Nanobody substitutions on a nucleotidyltransferase domain

The target is a nucleotidyltransferase domain-containing protein from Micrococcaceae.

Target sequence: MIQAAKGTDLFIEFLSQRIGLWPLSPLQVTLFGSAARGDMGNRSDIDLLFIIPDGASDDLYERIADLAVEAYGLTGNDVRPMTYEAAEVHVAPIFDSITSEGIHVYGDEGWLRRRLAGKTAA

Starting nanobody, numbered sequentially along the chain: EVKLVESGGGLVQPGGSLRLSCAASGSISELYIMGWYRQTPGKQRDLVADILDDDSTVYGDSVKGRFTISRDNTKNTVYLQMNSLKPEDTAVYYCYGNSSFAIRYWGQGTQVTVSS

Predicted complex (target, then binder):
Amino acid sequence: MIQAAKGTDLFIEFLSQRIGLWPLSPLQVTLFGSAARGDMGNRSDIDLLFIIPDGASDDLYERIADLAVEAYGLTGNDVRPMTYEAAEVHVAPIFDSITSEGIHVYGDEGWLRRRLAGKTAA
Amino acid sequence: EVKLVESGGGLVQPGGSLRLSCAASGSISELYIMGWYRQTPGKQRDLVADILDDDSTVYGDSVKGRFTISRDNTKNTVYLQMNSLKPEDTAVYYCYGNSSFAIRYWGQGTQVTVSS
């Protein structure tokens, strides 16, 4: 339990440092799913939400793919990016789950929450 | 490699329904998201719907409540049930899929036309 939690923290720091070197930044990156619930030590998939700027170039998509390959090489777990441009993000149960249970990795920690609140205002 | 083949497009009157299918073949065990985008000439592509391997779904705002994405794993096929169709739903609909390395695979597209 404690070792798995420390492993998760170190992995998040690795991801954050790598993403921070990119010439273009995602708006928000959040770890979710079983890995966020502390199941990183087994054959769990590593699910990452990437929210990126509208009209993002192929370079940003390629960097996300390269990061997933690098992280697989370091962890032995499949790394599965779920990538959306900002305009594509709307209210959905998966985003509510990520807002409540996700672990922040990079960028604006409040971006998703504010986006969903704006979409649900009467 | 993954190959995606769409079918089910066509001409329909406003208020009508269509069901699109996307059959996946090849190295399909690594697909963790399948879904649909659409594009009208002169516009950027729009996300229509995604389905994840745990059956979580995401819908574009303009289709939410009218379209339903589903999956039949025994046939490696994803469906898009489109109800209450409007002229603004006219577009080429593309199936797509993501694999473990975030490689995006695209189908050839199928035309949906909603017209009186």

The structures are computed models, and whether a substitution strengthens, weakens or preserves binding was also judged by computation, not by experiment.

1. In the starting nanobody, Tyr32 in CDR1 lies against the target's Arg80 and Pro81, and its side chain hydrogen-bonds to the backbone of Pro81. What does Y32V do to predicted binding? It is predicted to be severely damaging, so Tyr32 stays. The model finds no dependable placement for the mutant, so no new contacts can be read. A likely reason is that valine has neither the aromatic ring nor the hydroxyl.

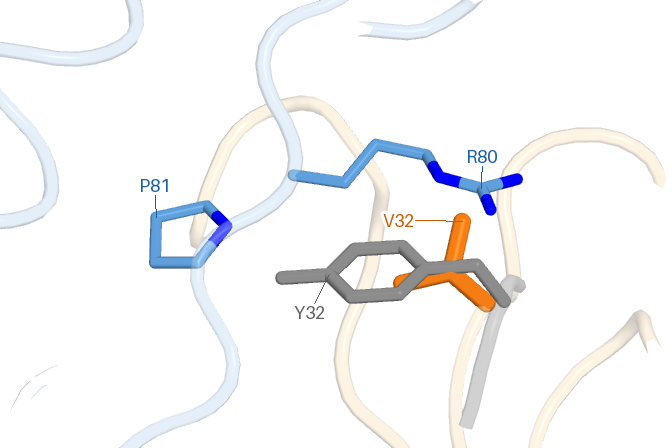
Y32V beside the target's Arg80 and Pro81, laid onto the earlier design's pose; the old side chain is gray, the new one orange and the target's residues blue. Here and below, any dashes link polar atoms that lie close in one sampled model; the text counts only contacts that most of the models share.

2. Phe101 in CDR3 rests on the target's Val69. How does the mutant F101L compare with the starting nanobody? It outperforms it in silico, and F101L is carried forward into the working design. Leu101 keeps Val69 and also reaches the target's Tyr72. Leucine is still greasy but smaller and more flexible than phenylalanine, which may suit this nonpolar patch better.

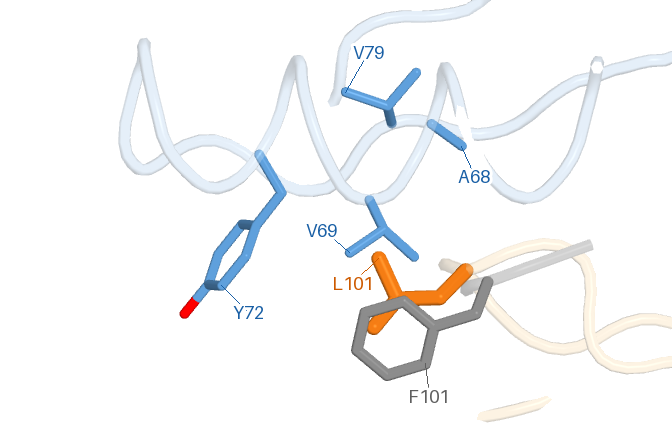
F101L near the target's Ala68, Val69, Tyr72 and Val79.

3. Two CDR1 neighbors change together: Y32F, at the residue touching the target's Arg80 and Pro81, and I33L, at a residue resting on the target's Met82. Does Y32F + I33L improve the working design? The pair is predicted to be tolerated, with no real gain, and is not adopted. Phe32 keeps Arg80 but loses Pro81 and the hydrogen bond, while Leu33 still covers Met82. Elsewhere, the binder's Asp61 gains a hydrogen bond to His90 and a salt bridge with Lys119, and Leu101 gains a backbone-to-backbone hydrogen bond with Val79. These gains may offset the losses.

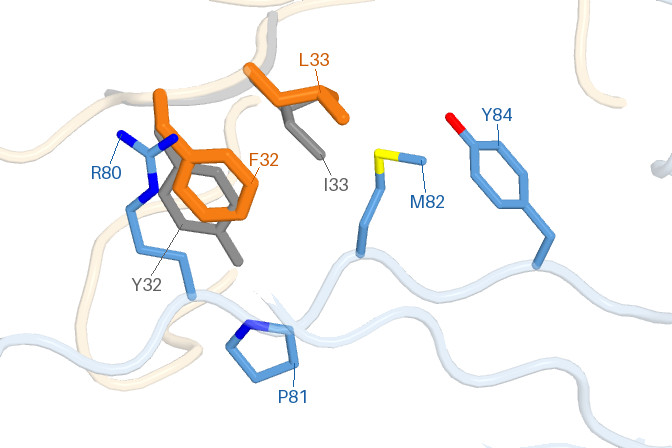
Y32F + I33L near the target's Arg80, Pro81, Met82 and Tyr84.

4. Tyr32 is again the working design's residue on Arg80 and Pro81, and Leu52 in CDR2 sits on the target's Met82. What follows from Y32D + L52W? The mutant underperforms in silico by a wide margin and is dropped. With no reliable pose, its contacts are unknown. Losing the aromatic ring at 32 may contribute, but the pair does not show how much either substitution matters.

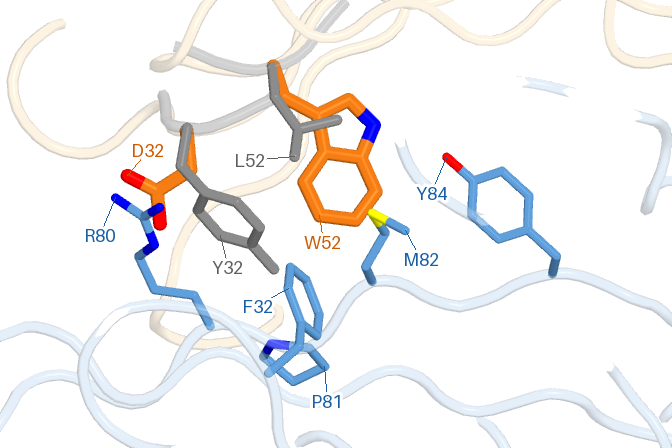
Y32D + L52W, laid onto the earlier design's pose, near the target's Phe32, Arg80, Pro81, Met82 and Tyr84.

5. Y32F returns, this time with V58I in CDR2, where Val58 touches the target's Tyr84 and Phe95. Is Y32F + V58I better than the working design? The pair is predicted to be advantageous, and both substitutions are carried forward. Phe32 now meets Arg80, Pro81 and Met82, and Ile58 adds Ala92 and Ile94 to its old partners. Asp61 gains its links to His90 and Lys119, and Ser100 reaches Arg80, while Ser56 loses Ile94 and Leu101 loses Tyr72. Isoleucine's extra bulk probably helps fill the nonpolar pocket, though this mutant cannot separate the two effects.

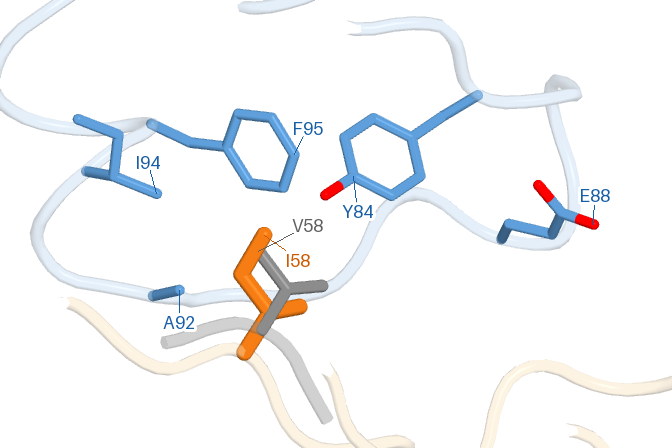
V58I near the target's Tyr84, Glu88, Ala92, Ile94 and Phe95.

6. Those two positions change again: F32P, where Phe32 touches Arg80, Pro81 and Met82, and I58L, where Ile58 touches Tyr84, Ala92, Ile94 and Phe95. Can F32P + I58L hold the interface? Prediction says it is strongly damaging, and the working design stands. No trustworthy pose emerges. Proline removes the aromatic ring and stiffens the backbone, a plausible cause, but the share due to I58L stays unknown.

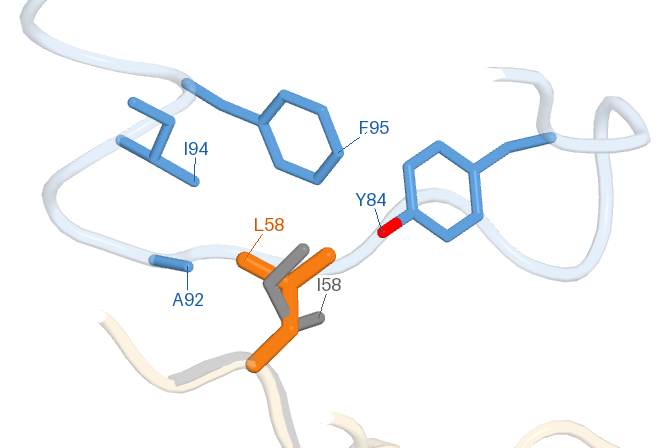
I58L, laid onto the earlier design's pose, near the target's Tyr84, Ala92, Ile94 and Phe95.

7. I33L is tried again, now with S100P in CDR3. Ile33 covers Met82, and Ser100 touches Arg80. How does I33L + S100P fare? It outperforms the working design in silico, and both substitutions are kept. Leu33 still covers Met82, while Pro100 touches Asp78 as well as Arg80. Arg45 of the binder gains a salt bridge with the target's Glu88, and Leu101 regains Tyr72 and bonds backbone to backbone with Val79. Phe32, however, now touches only Arg80. Proline's rigidity may steady the loop, but the credit belongs to the pair.

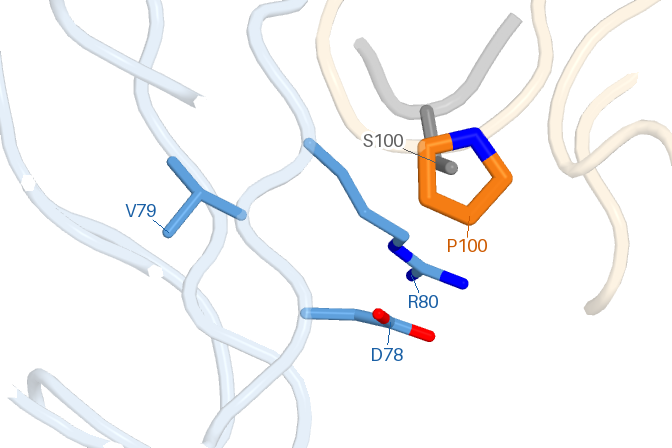
S100P near the target's Asp78, Val79 and Arg80.

8. Ser56 in CDR2 has no lasting contact in the working design, though it touched the target's Ile94 in the starting one. Is S56D harmless there? No: it is predicted to be severely damaging, and Ser56 remains. The model gives no dependable pose, so the contacts do not explain the drop. One possibility is that a negative charge is unwelcome so near nonpolar Ile94.

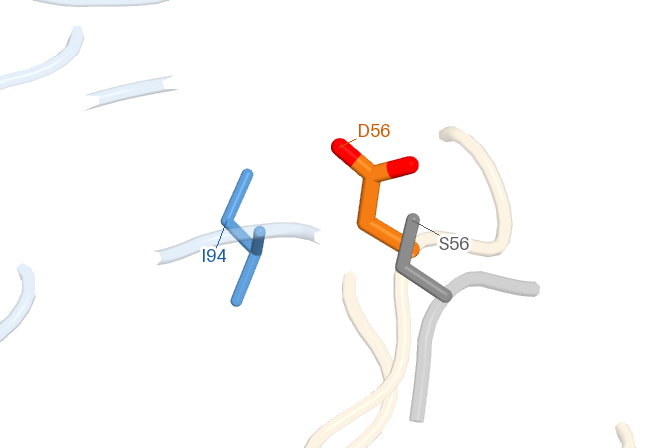
S56D near the target's Ile94.

9. Ala102 in CDR3 sits against the target's Ala65 and Pro81. What does trimming it with A102G cost? Almost nothing: the substitution is predicted to be tolerated, but without a gain it is not adopted. Gly102 only grazes Ala65, Ala68, Val79 and Pro81. The methyl group lost is small, which may be why the change is so slight.

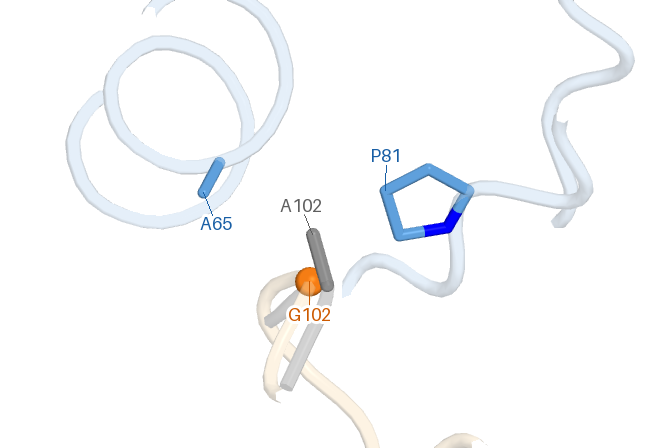
A102G near the target's Ala65 and Pro81.

10. Now A102G is joined by S29D, at a CDR1 residue with no steady target contact. Does S29D + A102G shift the balance? In silico it performs on a par with the working design, which is left unchanged. Asp29 still makes no steady contact, and Gly102 makes the same faint ones as before. A side chain that stays clear of the target would be expected to matter little.

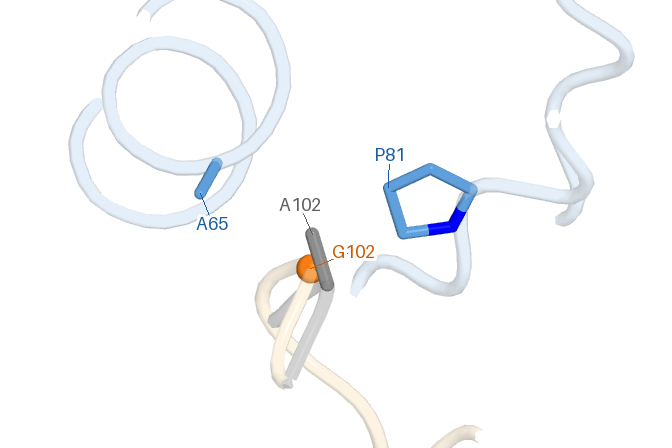
A102G, from the mutant S29D + A102G, near the target's Ala65 and Pro81.

11. Leu52 sits on Met82, and Ile58 on Tyr84, Ala92, Ile94 and Phe95. What happens when both CDR2 residues turn polar, as L52T + I58R? The mutant is predicted to be heavily damaging and is rejected. No reliable pose survives. Placing a polar group and a positive charge against largely nonpolar surfaces is a likely cause, though the two effects are not separated.

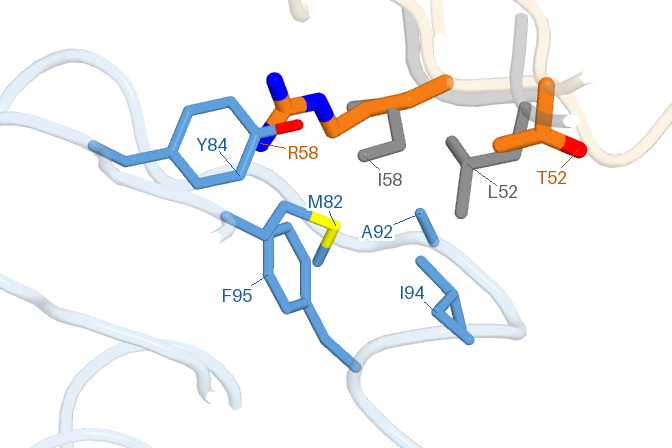
L52T + I58R, laid onto the earlier design's pose, near the target's Met82, Tyr84, Ala92, Ile94 and Phe95.

12. Asn98 in CDR3 only brushes the target's Pro81, while Ala102 touches Ala65 and Pro81. Is N98S + A102G a mild change? Far from it: the pair falls well behind the working design in silico and is discarded. Ser98 has no steady contact, Gly102 grazes only Tyr61 and Pro81, and Arg45 loses its salt bridge with Glu88. Since A102G alone is tolerated, suspicion falls on N98S, but such faint contacts do not explain so large a drop.

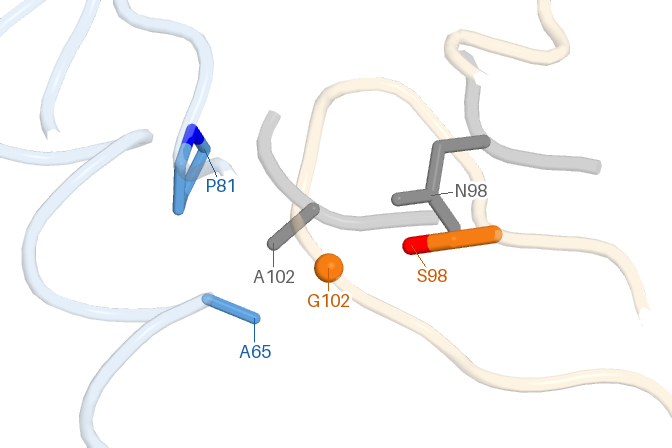
N98S + A102G near the target's Ala65 and Pro81.

13. Ile58 touches Tyr84, Ala92, Ile94 and Phe95. What if I58V alone restores the starting residue? That single step is predicted to be strongly damaging, so isoleucine stays. Val58 keeps Tyr84 and Phe95 but loses Ala92 and Ile94, and Arg45 again loses Glu88. The shorter side chain probably leaves the nonpolar pocket underfilled.

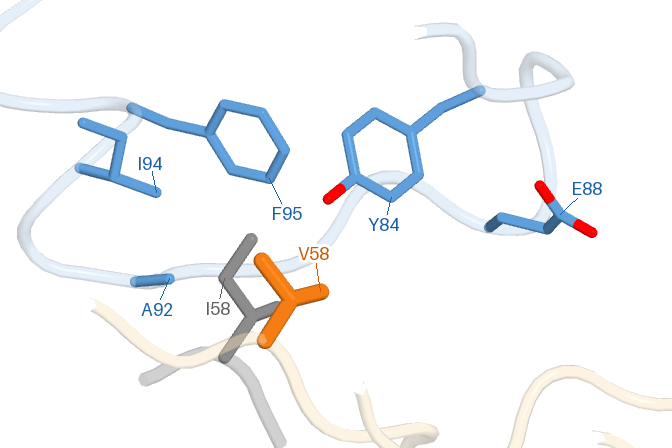
I58V near the target's Tyr84, Glu88, Ala92, Ile94 and Phe95.

14. Phe32 now lies on Arg80 alone, and Ile58 fills its nonpolar pocket. Can other greasy residues replace them, as F32I + I58L? The prediction is a large loss, and neither is adopted. The pose is not dependable. Isoleucine keeps the greasy character at 32 but not the aromatic ring, which may matter against Arg80; the effect of I58L remains unresolved.

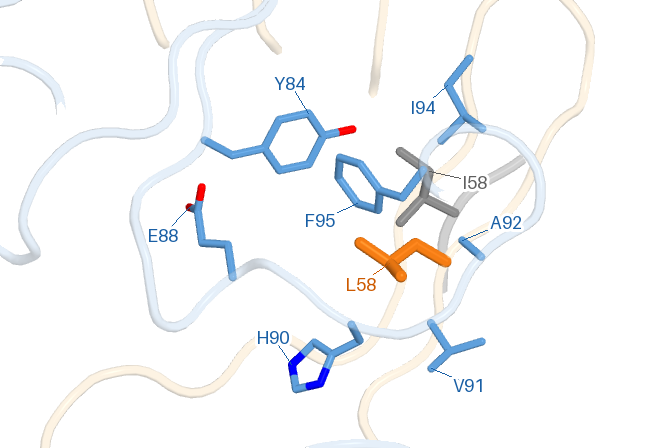
I58L near the target's Tyr84, Glu88, His90, Val91, Ala92, Ile94 and Phe95.

15. Leu33 covers Met82. Would the larger ring of L33F serve better? It underperforms badly in silico, and Leu33 is retained. Yet Phe33 still touches Met82, and Phe32 even gains contact with it, so the listed contacts do not account for the loss. The bulkier ring may simply fit poorly.

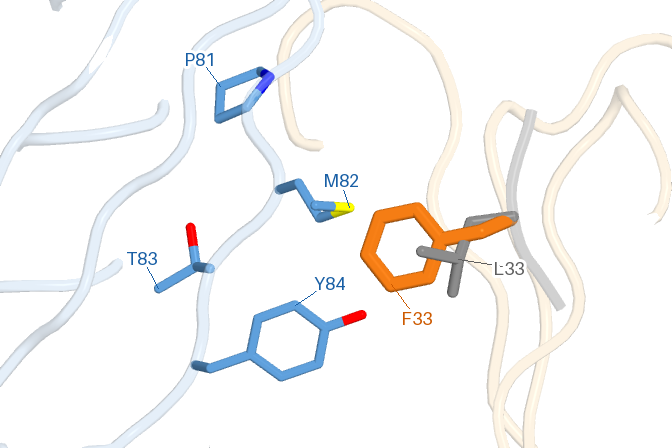
L33F near the target's Pro81, Met82, Thr83 and Tyr84.

16. Phe32 lies on positively charged Arg80, and Arg104 in CDR3 rests on the target's Tyr61. Does F32E + R104V gain from an opposite charge? Apparently not: the mutant is predicted to be severely damaging and is set aside. No firm pose is found. Losing the ring at 32 may outweigh any charge attraction, but R104V could also contribute.

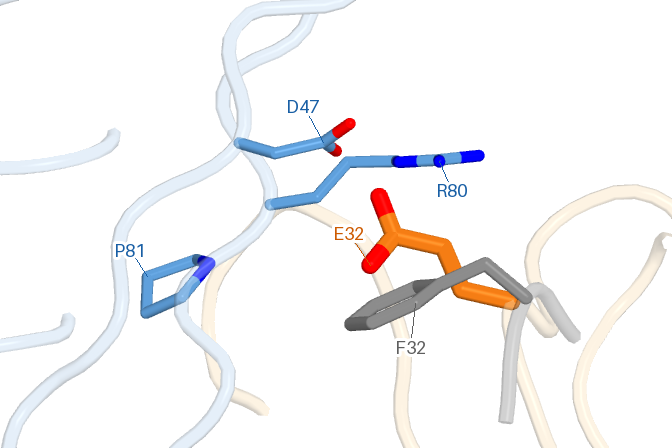
F32E, laid onto the earlier design's pose, near the target's Asp47, Arg80 and Pro81.

17. Leu52 sits on Met82, and Asn98 brushes Pro81. How do L52I + N98R perform? Much worse than the working design, by prediction, so both original residues stay. The pose is again unreliable. Isoleucine is as greasy as leucine but differently shaped, while arginine adds bulk and charge; either could be at fault.

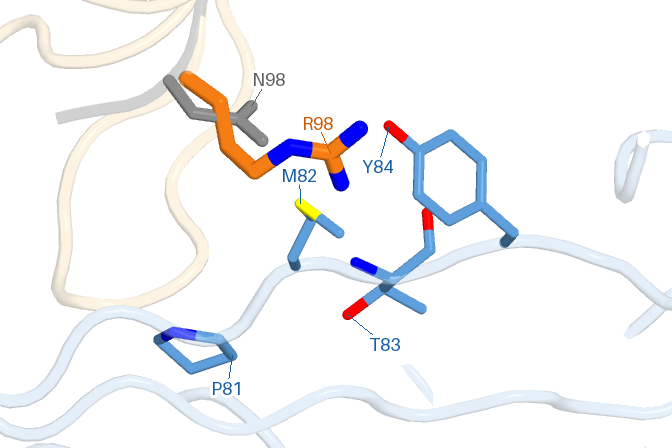
N98R, laid onto the earlier design's pose, near the target's Pro81, Met82, Thr83 and Tyr84.

18. Finally, Phe32 on Arg80 and Leu52 on Met82 change together. Is F32E + L52W tolerated? It is predicted to be profoundly damaging, and the working design is unchanged. No usable pose results. The loss of the ring at 32 is a plausible factor, while tryptophan's own effect stays hidden.

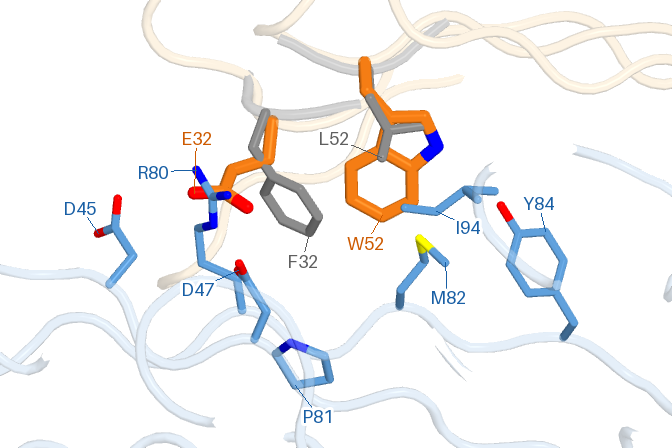
F32E + L52W, laid onto the earlier design's pose, near the target's Asp45, Asp47, Arg80, Pro81, Met82, Tyr84 and Ile94.

The best design overall carries Y32F, I33L, V58I, S100P and F101L, and is predicted to bind far better than the starting nanobody: EVKLVESGGGLVQPGGSLRLSCAASGSISELFLMGWYRQTPGKQRDLVADILDDDSTIYGDSVKGRFTISRDNTKNTVYLQMNSLKPEDTAVYYCYGNSPLAIRYWGQGTQVTVSS

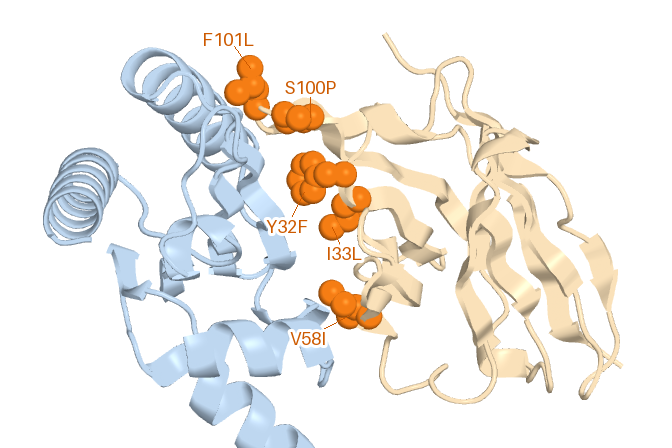
The whole final complex, with the target pale blue, the binder pale orange and the side chains that differ from the start as orange spheres.

What does this target want from a binder? The predictions favor an aromatic residue at 32, against Arg80: phenylalanine serves well, valine alone fails, and every mutant with aspartate, glutamate, proline or isoleucine there also fails, though always alongside another substitution. They favor isoleucine at 58, filling the pocket of Tyr84, Ala92, Ile94 and Phe95; valine is clearly worse, while leucine and arginine fail only in pairs. Position 33 wants a greasy, non-aromatic side chain over Met82, and leucine at 101 suits the patch around Ala68, Val69 and Tyr72. Proline at 100 looks favorable, but was tested only with I33L.

Leu52 is best left in place, although its replacements were never tested alone. Asn98 also deserves caution, and aspartate at 56 should be avoided. Position 102 accepts glycine without benefit. Around this greasy core, charges pair up in the model: Asp53 with Arg80, Asp61 with Lys119, and Arg45 with Glu85 and Glu88. None of these three binder residues was varied, so keeping them is a sensible inference rather than a tested rule.